# Editing a nanobody against an insect ricin B lectin domain

The target is a ricin B lectin domain-containing protein from Neoptera, possibly a single domain of it.

Target sequence: MPYFYIQNIEIELVLDLKEAEDEGEDEVLMYPYHGGPNQLWEYKDGMIYSKHNGLVLDLNVETGNVSTHEAHGGPNQKWHFDEDGTIRSDVEDLVLDISEGRIEPGTRVIGYSKHGGPNQIFRMVTVDEE

Starting nanobody: QVQLVESGGGLVQAGGSLRLSCAASESLSSIYLLGWFRQAPGPEREFVATIRVSDDRTYYRNSVKGRFTISRDNAKNTVYLQMNNMKPEDTAVYYCAAVVPEPGRPYFYTLYWGQGTQVTVSS

Co-folded model of the target and the binder:
């Protein structure tokens, strides 16, 4: 099953899992590609698994934040790659969104109402396996 | 499948210049993004420079901006990295990369790598 990275349509930054340093939660943010396992994902059963820790992309419905959690298959862990380049949650059709339209390193990724701006459009790039 | 072959690596003294070349097995017009990455000892490759084929928009890692220039020659199916004013921290294996659209699947691409070429900058 191929791994892929998820790049923003306009700027060559990718979804990057940053582990919490203390008691905080892991963060999903935009960062330059380096190919480490924290930037590689696998799509299975409608869920997006991190190669780094085996957890899935998870939308917090109360905060809108996207992080990783143990898979349970609920709608906040189910994602669709739509033909318009958005990555859509089963939760009220929210899409992955680079917060505040700031497409720069370190900016958090959230779930937000679809508007089709460049901060909601992504390329899925399969990494060729050796 | 796209094949990429790098050349031009070697030993250079600090302050010197070197030009890397990468020949692609397919027309560059079928490629979305061409680039150079590098890897010093360690597990991660770091971005150096990219050029978007549709409009020649370029991006550079901050530490090489103003010193390195990415360019391409469509007639030769070749992308180049001109490296000027080189520093010991530029020492790495340099990889050519191509991001190629998957036929019939909008927003889906495959990344291909070259085999790498060693660049060593002596102090």
């Amino acid at each position: 099953m191929p791994y892929f990275y998820i790049q923003n349509i306009e700027i060559e930054l990718v979804l990057d899992l940053k582990e919490a340093e203390d008691e905080g939660e892991d963060e999903v943010l935009m960062y330059p590609y380096h190919g480490g396992p924290n930037q590689l994902w696998e799509y299975k059963d409608g869920m997006i698994y991190s190669k780094h820790n085996g957890l899935v992309l998870d939308l917090n419905v109360e905060t809108g934040n996207v992080s990783t959690h143990e898979a349970h298959g609920g709608p906040n862990q189910k994602w669709h790659f739509d033909e318009d380049g958005t990555i859509r949650s089963d939760v009220e059709d929210l899409v992955l969104d680079i917060s505040e339209g700031r497409i720069e390193p370190g900016t958090r990724v959230i779930g937000y109402s679809k508007h089709g701006g460049p901060n909601q459009i992504f390329r899925m790039v399969t990494v060729d396996e050796e | 499948q796209v094949q990429l072959v790098e050349s031009g690596g070697g030993l250079v003294q600090a302050g010197g210049s070197l030009r890397l070349s990468c020949a692609a097995s397919e027309s560059l017009s079928s490629i979305y993004l061409l680039g150079w990455f590098r890897q010093a000892p360690g597990p991660e490759r770091e971005f150096v420079a990219t050029i978007r084929v549709s409009d020649d928009r370029t991006y550079y890692r901050n530490s090489v901006k103003g010193r390195f220039t990415i360019s391409r020659d469509n007639a030769k199916n070749t992308v180049y990295l001109q490296m000027n004013n080189m520093k010991p921290e530029d020492t790495a294996v340099y990889y050519c990369a191509a991001v190629v659209p998957e036929p019939g699947r909008p927003y889906f691409y495959t990344l291909y790598w070259g085999q790498g070429t060693q660049v060593t900058v002596s102090s």

All structures and binding outcomes here are computed, with none measured in an experiment. Numbering runs sequentially along each chain and follows no antibody scheme.

The nanobody's CDR3 lies along a target strand, with backbone hydrogen bonds from Tyr107, Tyr109 and Leu111 to the target's Met124 and Thr126. Tyr107 rests against target Ile9, Glu83, Asp84, Gly85 and Ile121, and Phe108 against Phe81 and Met124. In CDR1, Tyr32 hydrogen-bonds to target Gln7 and Arg123.

Every edit is in the nanobody. Each mutant is compared with the parent, the best design up to that point.

## 1. Y107L

What happens when leucine replaces Tyr107 in CDR3?

Prediction: The mutant is expected to be a far weaker binder and is discarded. It has no reliable pose, so leucine's contacts are unknown. The parent's ring spans target Ile9, Ile121 and the Glu83–Gly85 stretch, which suggests that hydrophobicity alone is not enough here.

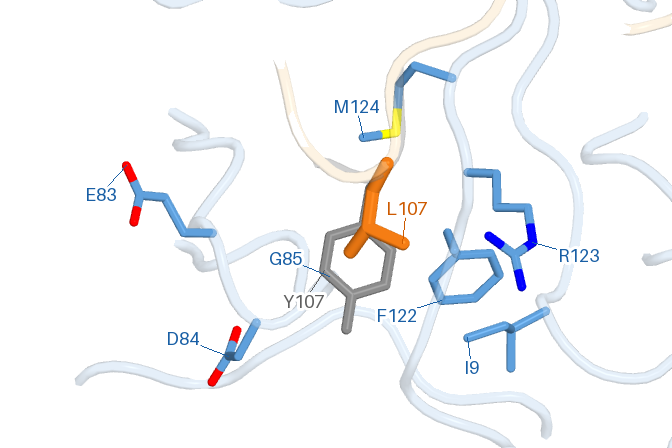
Y107L near target Ile9, Glu83, Asp84 and Gly85, with the old side chain gray, the new one orange and target residues blue. Here and below, any dashes link polar atoms that lie close in one sampled model; a bond that most other predictions lack is treated as absent in the text.

## 2. Y107D, Y112V

How does aspartate at 107 fare alongside valine at 112, also in CDR3?

Prediction: Computed binding goes down sharply, no dependable pose emerges, and the parent stays. Tyr112 has no steady contact to lose. The likelier culprit is Asp107, which would put a negative charge beside target Glu83 and Asp84, though the edits are not separated.

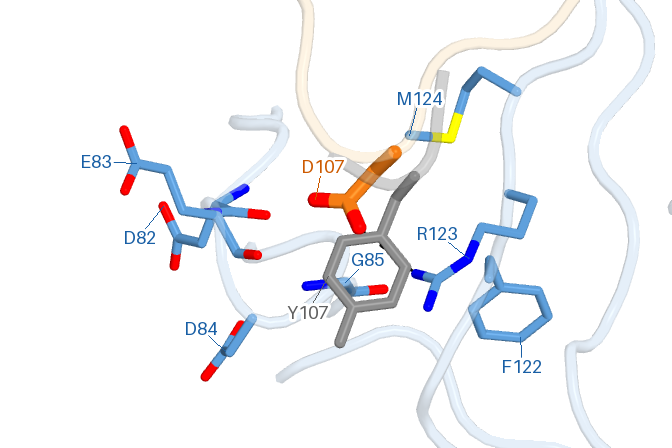
Y107D near target Glu83, Asp84 and Gly85.

## 3. Y59N, F108W

What follows from asparagine at 59 in CDR2 and tryptophan at 108 in CDR3?

Prediction: This mutant is predicted to bind more tightly and becomes the parent. Tyr59 only grazes target Ile11 and Glu12, whereas Asn59 hydrogen-bonds to Glu12. Trp108 keeps the contacts with target Phe81 and Met124 and also reaches Phe4, plausibly covering this hydrophobic patch better. Either edit could be responsible. Elsewhere, Glu102 gains a hydrogen bond to target Thr126, while Tyr32 loses its bond to Gln7 and Tyr109 its bond to Arg123.

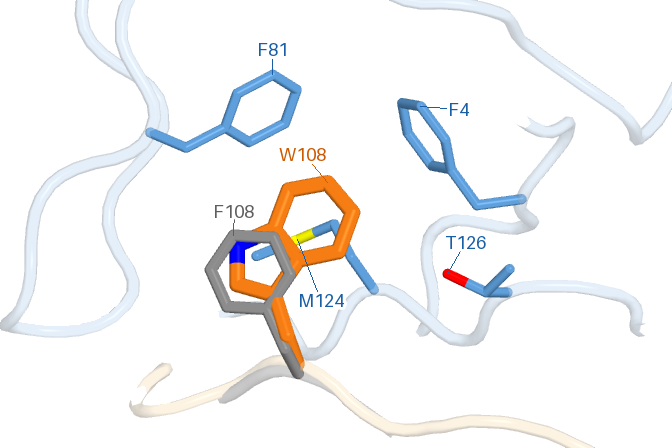
F108W with target Phe4, Phe81 and Met124.

## 4. V99I, Y107N, T110L, Y112R

What do these CDR3 edits do together?

Prediction: Computed binding goes down, and none is kept. Ile99 meets target Val125 as valine does, Leu110 firms up a faint contact with Thr126, and Arg112 turns a contact with Asp128 into a salt bridge. Asn107 hydrogen-bonds to the target's Glu83 backbone but gives up the ring's packing. That loss, perhaps with the lost bond from Glu102 to target Thr126, seems to outweigh the gains.

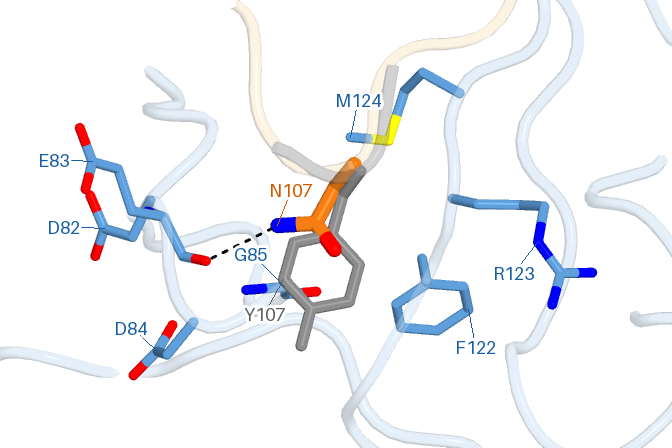
Y107N beside target Glu83, Asp84 and Gly85.

## 5. Y107Q

How does glutamine alone do at 107?

Prediction: The mutant is predicted to bind more weakly, so tyrosine stays. Gln107 preserves the backbone bond to target Met124, but of the ring's packing partners it retains only Gly85. Asn59 also loses its bond to target Glu12. A flexible amide appears to cover this surface poorly.

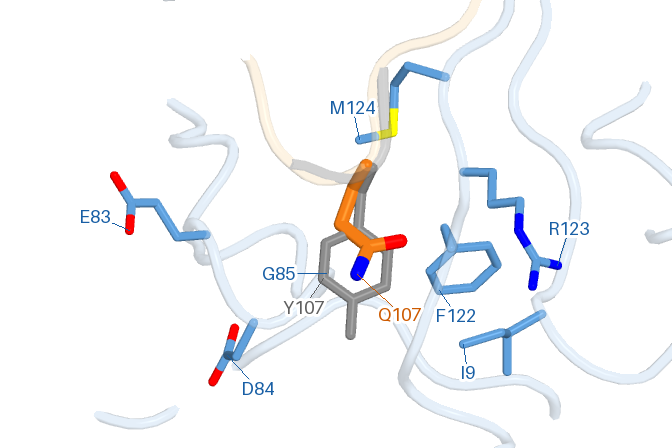
Y107Q near target Ile9, Gly85 and Met124.

## 6. L33E, L34V, N59Y, Y107G

What if two CDR1 edits accompany a return to Tyr59 and glycine at 107?

Prediction: Computed binding is about unchanged, and the parent stays. Gly107 keeps only the backbone bond to target Met124. Glu33 brings a like charge near target Glu12, while position 34 still makes no steady contact. Tyr59 trades a hydrogen bond for packing against target Ile11 and Glu12. Nanobody Arg57 gains a salt bridge to Glu10, and Arg52 bonds to the Ile9 backbone, though it nears the positive Arg123. These new CDR2 contacts may offset the missing ring.

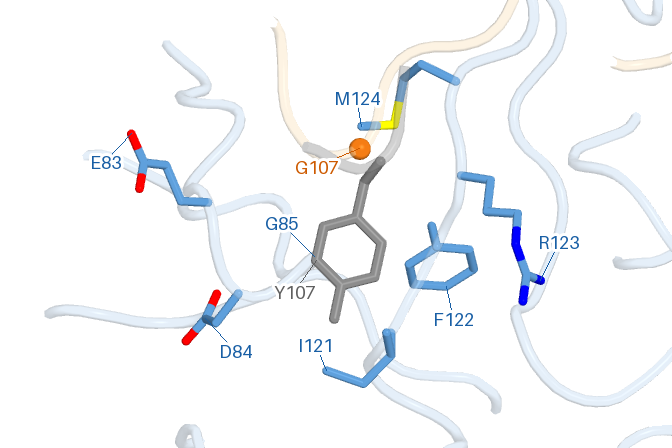
Y107G near target Glu83, Gly85, Ile121 and Met124.

## 7. Y107D, Y112F

What happens when aspartate at 107 is paired with phenylalanine at 112?

Prediction: A far weaker binder is expected, with no trustworthy pose, and it is dropped. In this parent Tyr112 touches target Asp128, so both edits disturb a contact. The edit shared with mutant 2 is Y107D, again suggesting that an acid is ill suited to the target's acidic loop.

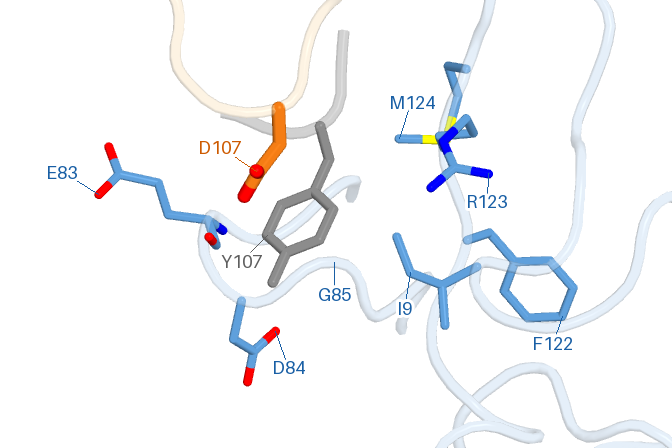
Y107D laid onto the parent's pose, near target Glu83, Asp84 and Gly85.

## 8. L111I

Does it matter whether CDR3 position 111 is leucine or isoleucine?

Prediction: Computed binding holds roughly level, and the edit is not adopted. Ile111 retains the backbone bond to target Thr126 and adds packing against Val125 and Val127. Its branched side chain suits a strand, but the extra contacts bring no clear gain.

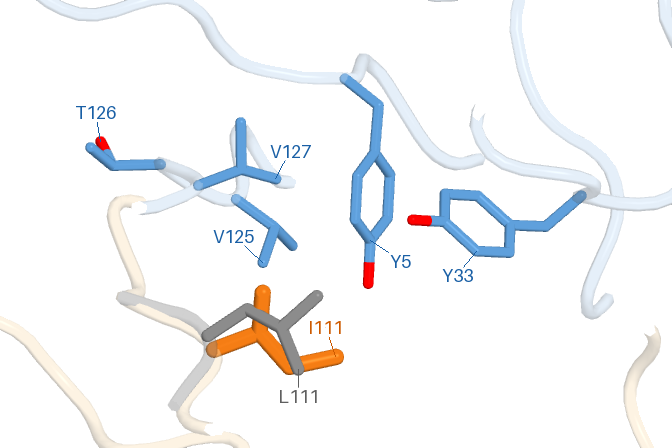
L111I with target Val125, Thr126 and Val127.

## 9. L33I, R57T, L111I, Y112F

What if L111I comes with further edits in CDR1, CDR2 and CDR3?

Prediction: The mutant is expected to be a stronger binder and becomes the parent with all its edits. Ile111 again lies against target Val125 and Val127. Ile33 brushes Arg123, where leucine has no steady contact, and position 57 makes none before or after. Phe112 lets go of target Asp128, Asn59 loses its bond to Glu12, and Val99 slips from Val125. These contacts do not readily explain the gain, and L111I alone made little difference.

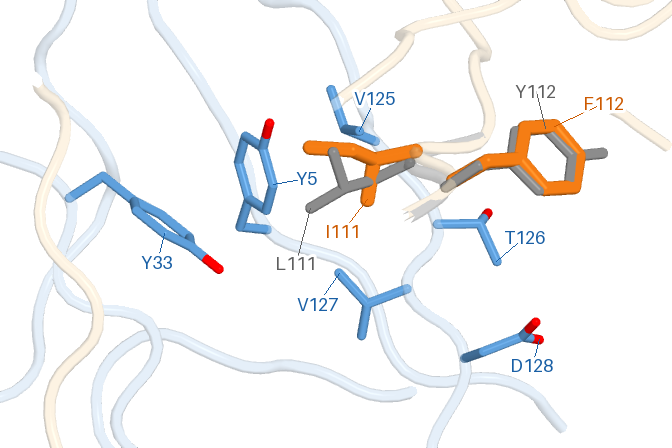
L111I and Y112F near target Val125, Val127 and Asp128.

## 10. Y107G, I111Q

What comes of glycine at 107 with glutamine at 111?

Prediction: Computed binding goes down steeply, and the parent stays. Both positions keep their backbone bonds, but Gly107 loses all the ring's packing. Gln111 leaves target Val125 and Val127 to touch and hydrogen-bond with Tyr5. That polar contact apparently cannot make up for the packing lost at both positions.

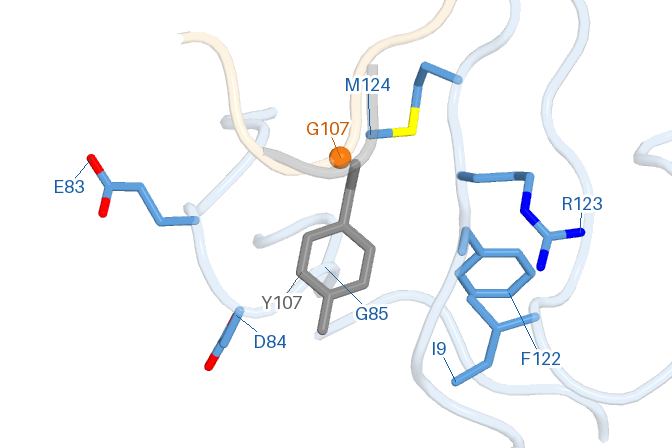
Y107G near target Ile9, Glu83, Gly85 and Met124.

## 11. Y107G, I111F

And if glycine at 107 comes with phenylalanine at 111?

Prediction: This mutant is predicted to bind far more weakly and is set aside. Without a reliable pose, the cause is uncertain. Tyr107's packing is necessarily gone, and a rigid ring may fit poorly where isoleucine meets target Val125 and Val127.

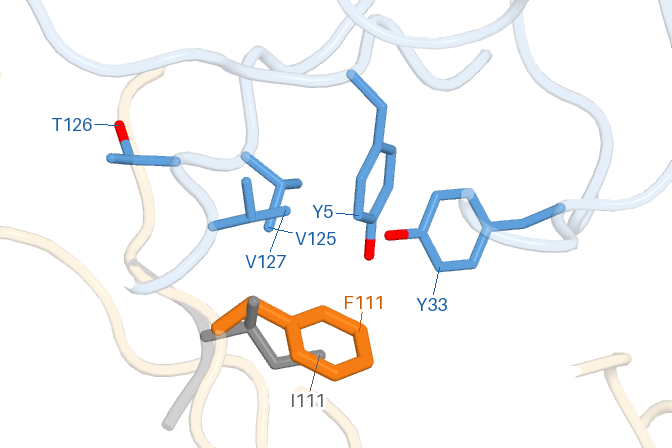
I111F near target Tyr5, Val125 and Val127.

## 12. Y107N, Y109T

What happens when both these CDR3 tyrosines become small polar residues?

Prediction: A weaker binder is expected, so both tyrosines stay. Asn107 bonds to the target's Glu83 backbone and touches Gly85, covering much less than the ring. Thr109 keeps the strand pairing and the Arg123 contact and adds hydrogen bonds to Met124 and Thr126, but loses Val125. Added hydrogen bonds again seem a poor trade for aromatic packing.

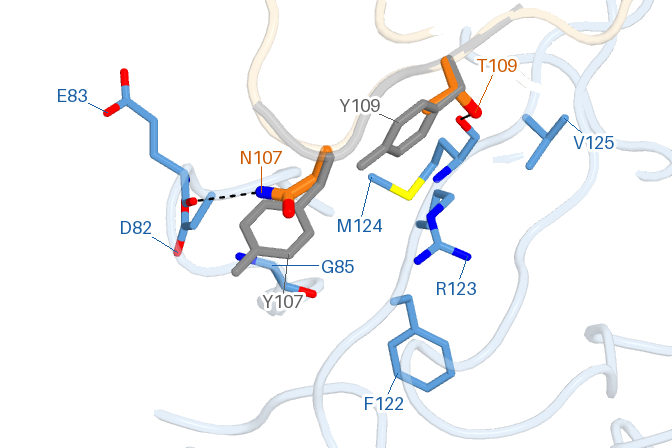
Y107N and Y109T with target Glu83, Gly85, Arg123 and Met124.

## 13. Y107G

What does glycine at 107 do by itself?

Prediction: Computed binding goes down, and the edit is rejected. The backbone bond to target Met124 survives, the side-chain packing disappears, and nanobody Arg52 approaches the like-charged Arg123. The drop is milder than in mutants 10 and 11, which share this parent, implying that their edits at 111 carry a cost. It also supports the idea that other edits compensate in mutant 6.

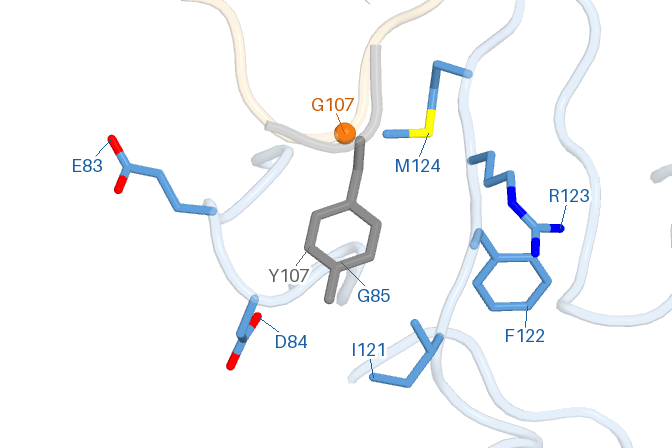
Y107G near target Glu83, Gly85, Ile121 and Met124.

## 14. Y107V, W108V

What is the effect of valines at both 107 and 108?

Prediction: The mutant is expected to be a much weaker binder, lacks a dependable pose, and is discarded. Valine is probably too short to replace either Tyr107 against the target's Glu83–Gly85 stretch or Trp108 against Phe4, Phe81 and Met124. Each edit's share is unknown.

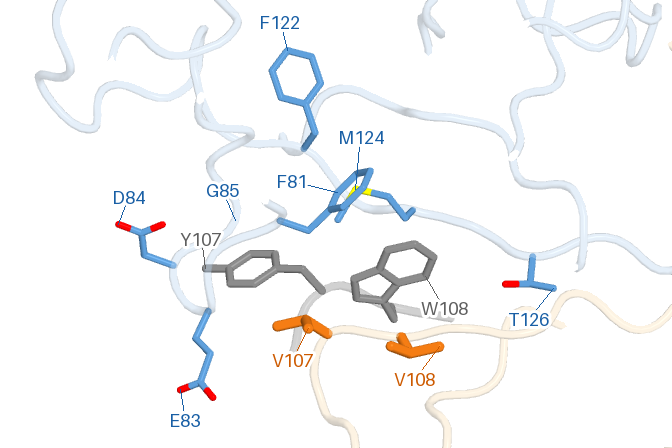
Y107V and W108V laid onto the parent's pose, near target Phe81, Glu83, Gly85 and Met124.

## 15. Y32D, Y107R

How do aspartate at 32 in CDR1 and arginine at 107 fare?

Prediction: The mutant is predicted to bind more weakly, and the parent stays. The charges look complementary to the target, yet neither forms a salt bridge. Asp32 loses tyrosine's packing and hydrogen bond with target Arg123. Arg107 keeps the Met124 backbone bond but rests only on Gly85, without engaging Glu83 or Asp84.

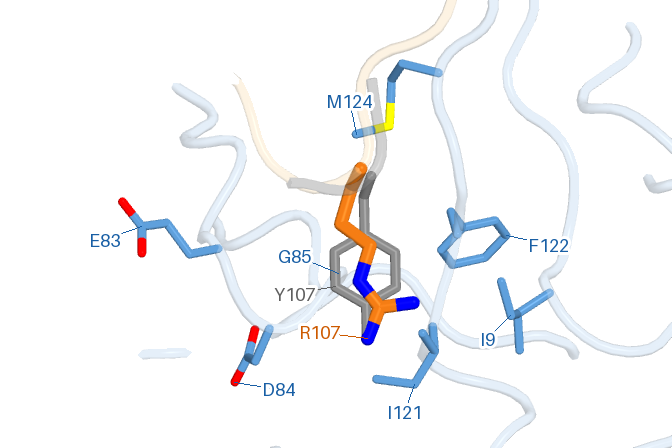
Y107R near target Glu83, Asp84 and Gly85.

## 16. V99L

What does leucine do in place of Val99 in CDR3?

Prediction: Computed binding goes up, and the edit is kept. Val99 only skims target Val125, while the longer leucine settles against it, probably closing a small hydrophobic gap. Nanobody Thr50 also gains a hydrogen bond to target Glu12, which may contribute.

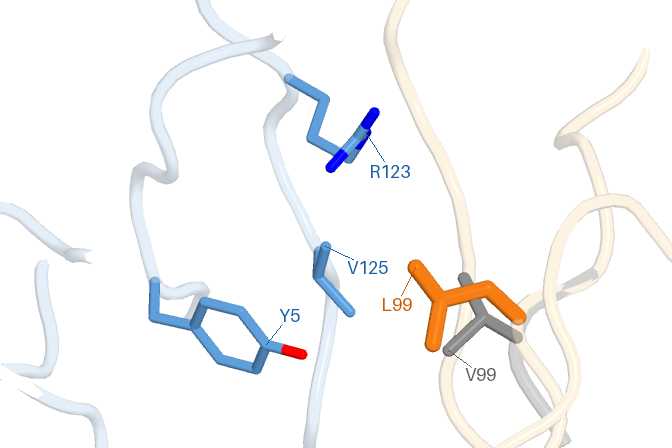
V99L with target Tyr5, Arg123 and Val125.

## What this target wants

Mutant 16 is the best design, carrying L33I, R57T, Y59N, V99L, F108W, L111I and Y112F. It is predicted to bind far more tightly than the start, with a confidently modelled interface.

Final nanobody: QVQLVESGGGLVQAGGSLRLSCAASESLSSIYILGWFRQAPGPEREFVATIRVSDDTTNYRNSVKGRFTISRDNAKNTVYLQMNNMKPEDTAVYYCAALVPEPGRPYWYTIFWGQGTQVTVSS

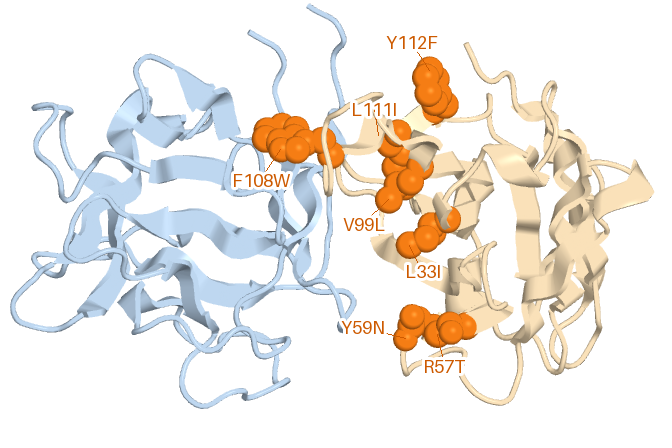
The final complex, with the target pale blue, the nanobody pale orange and side chains that differ from the start as orange spheres.

The predictions favor a CDR3 that pairs its backbone with target Met124 and Thr126 and covers the neighboring surface with well-fitted side chains. They favor tyrosine at 107, where no replacement improves computed binding, and a large aromatic at 108 against target Phe4, Phe81 and Met124, though tryptophan's benefit is never isolated. Aliphatic residues suit the target's valines: leucine at 99 against Val125, and isoleucine or leucine at 111. Tyr32 and Tyr109 are worth keeping against target Arg123, although each is only replaced alongside an edit at 107. Around this core, the nanobody's Phe37 and Trp113 meet target Tyr33, and Phe47, Thr50 and Asn59 meet Glu12.

The predictions disfavor an acid at 107, glutamine or phenylalanine at 111 (both tried only with Gly107), and giving up aromatic packing for a hydrogen bond or a charge that merely looks complementary.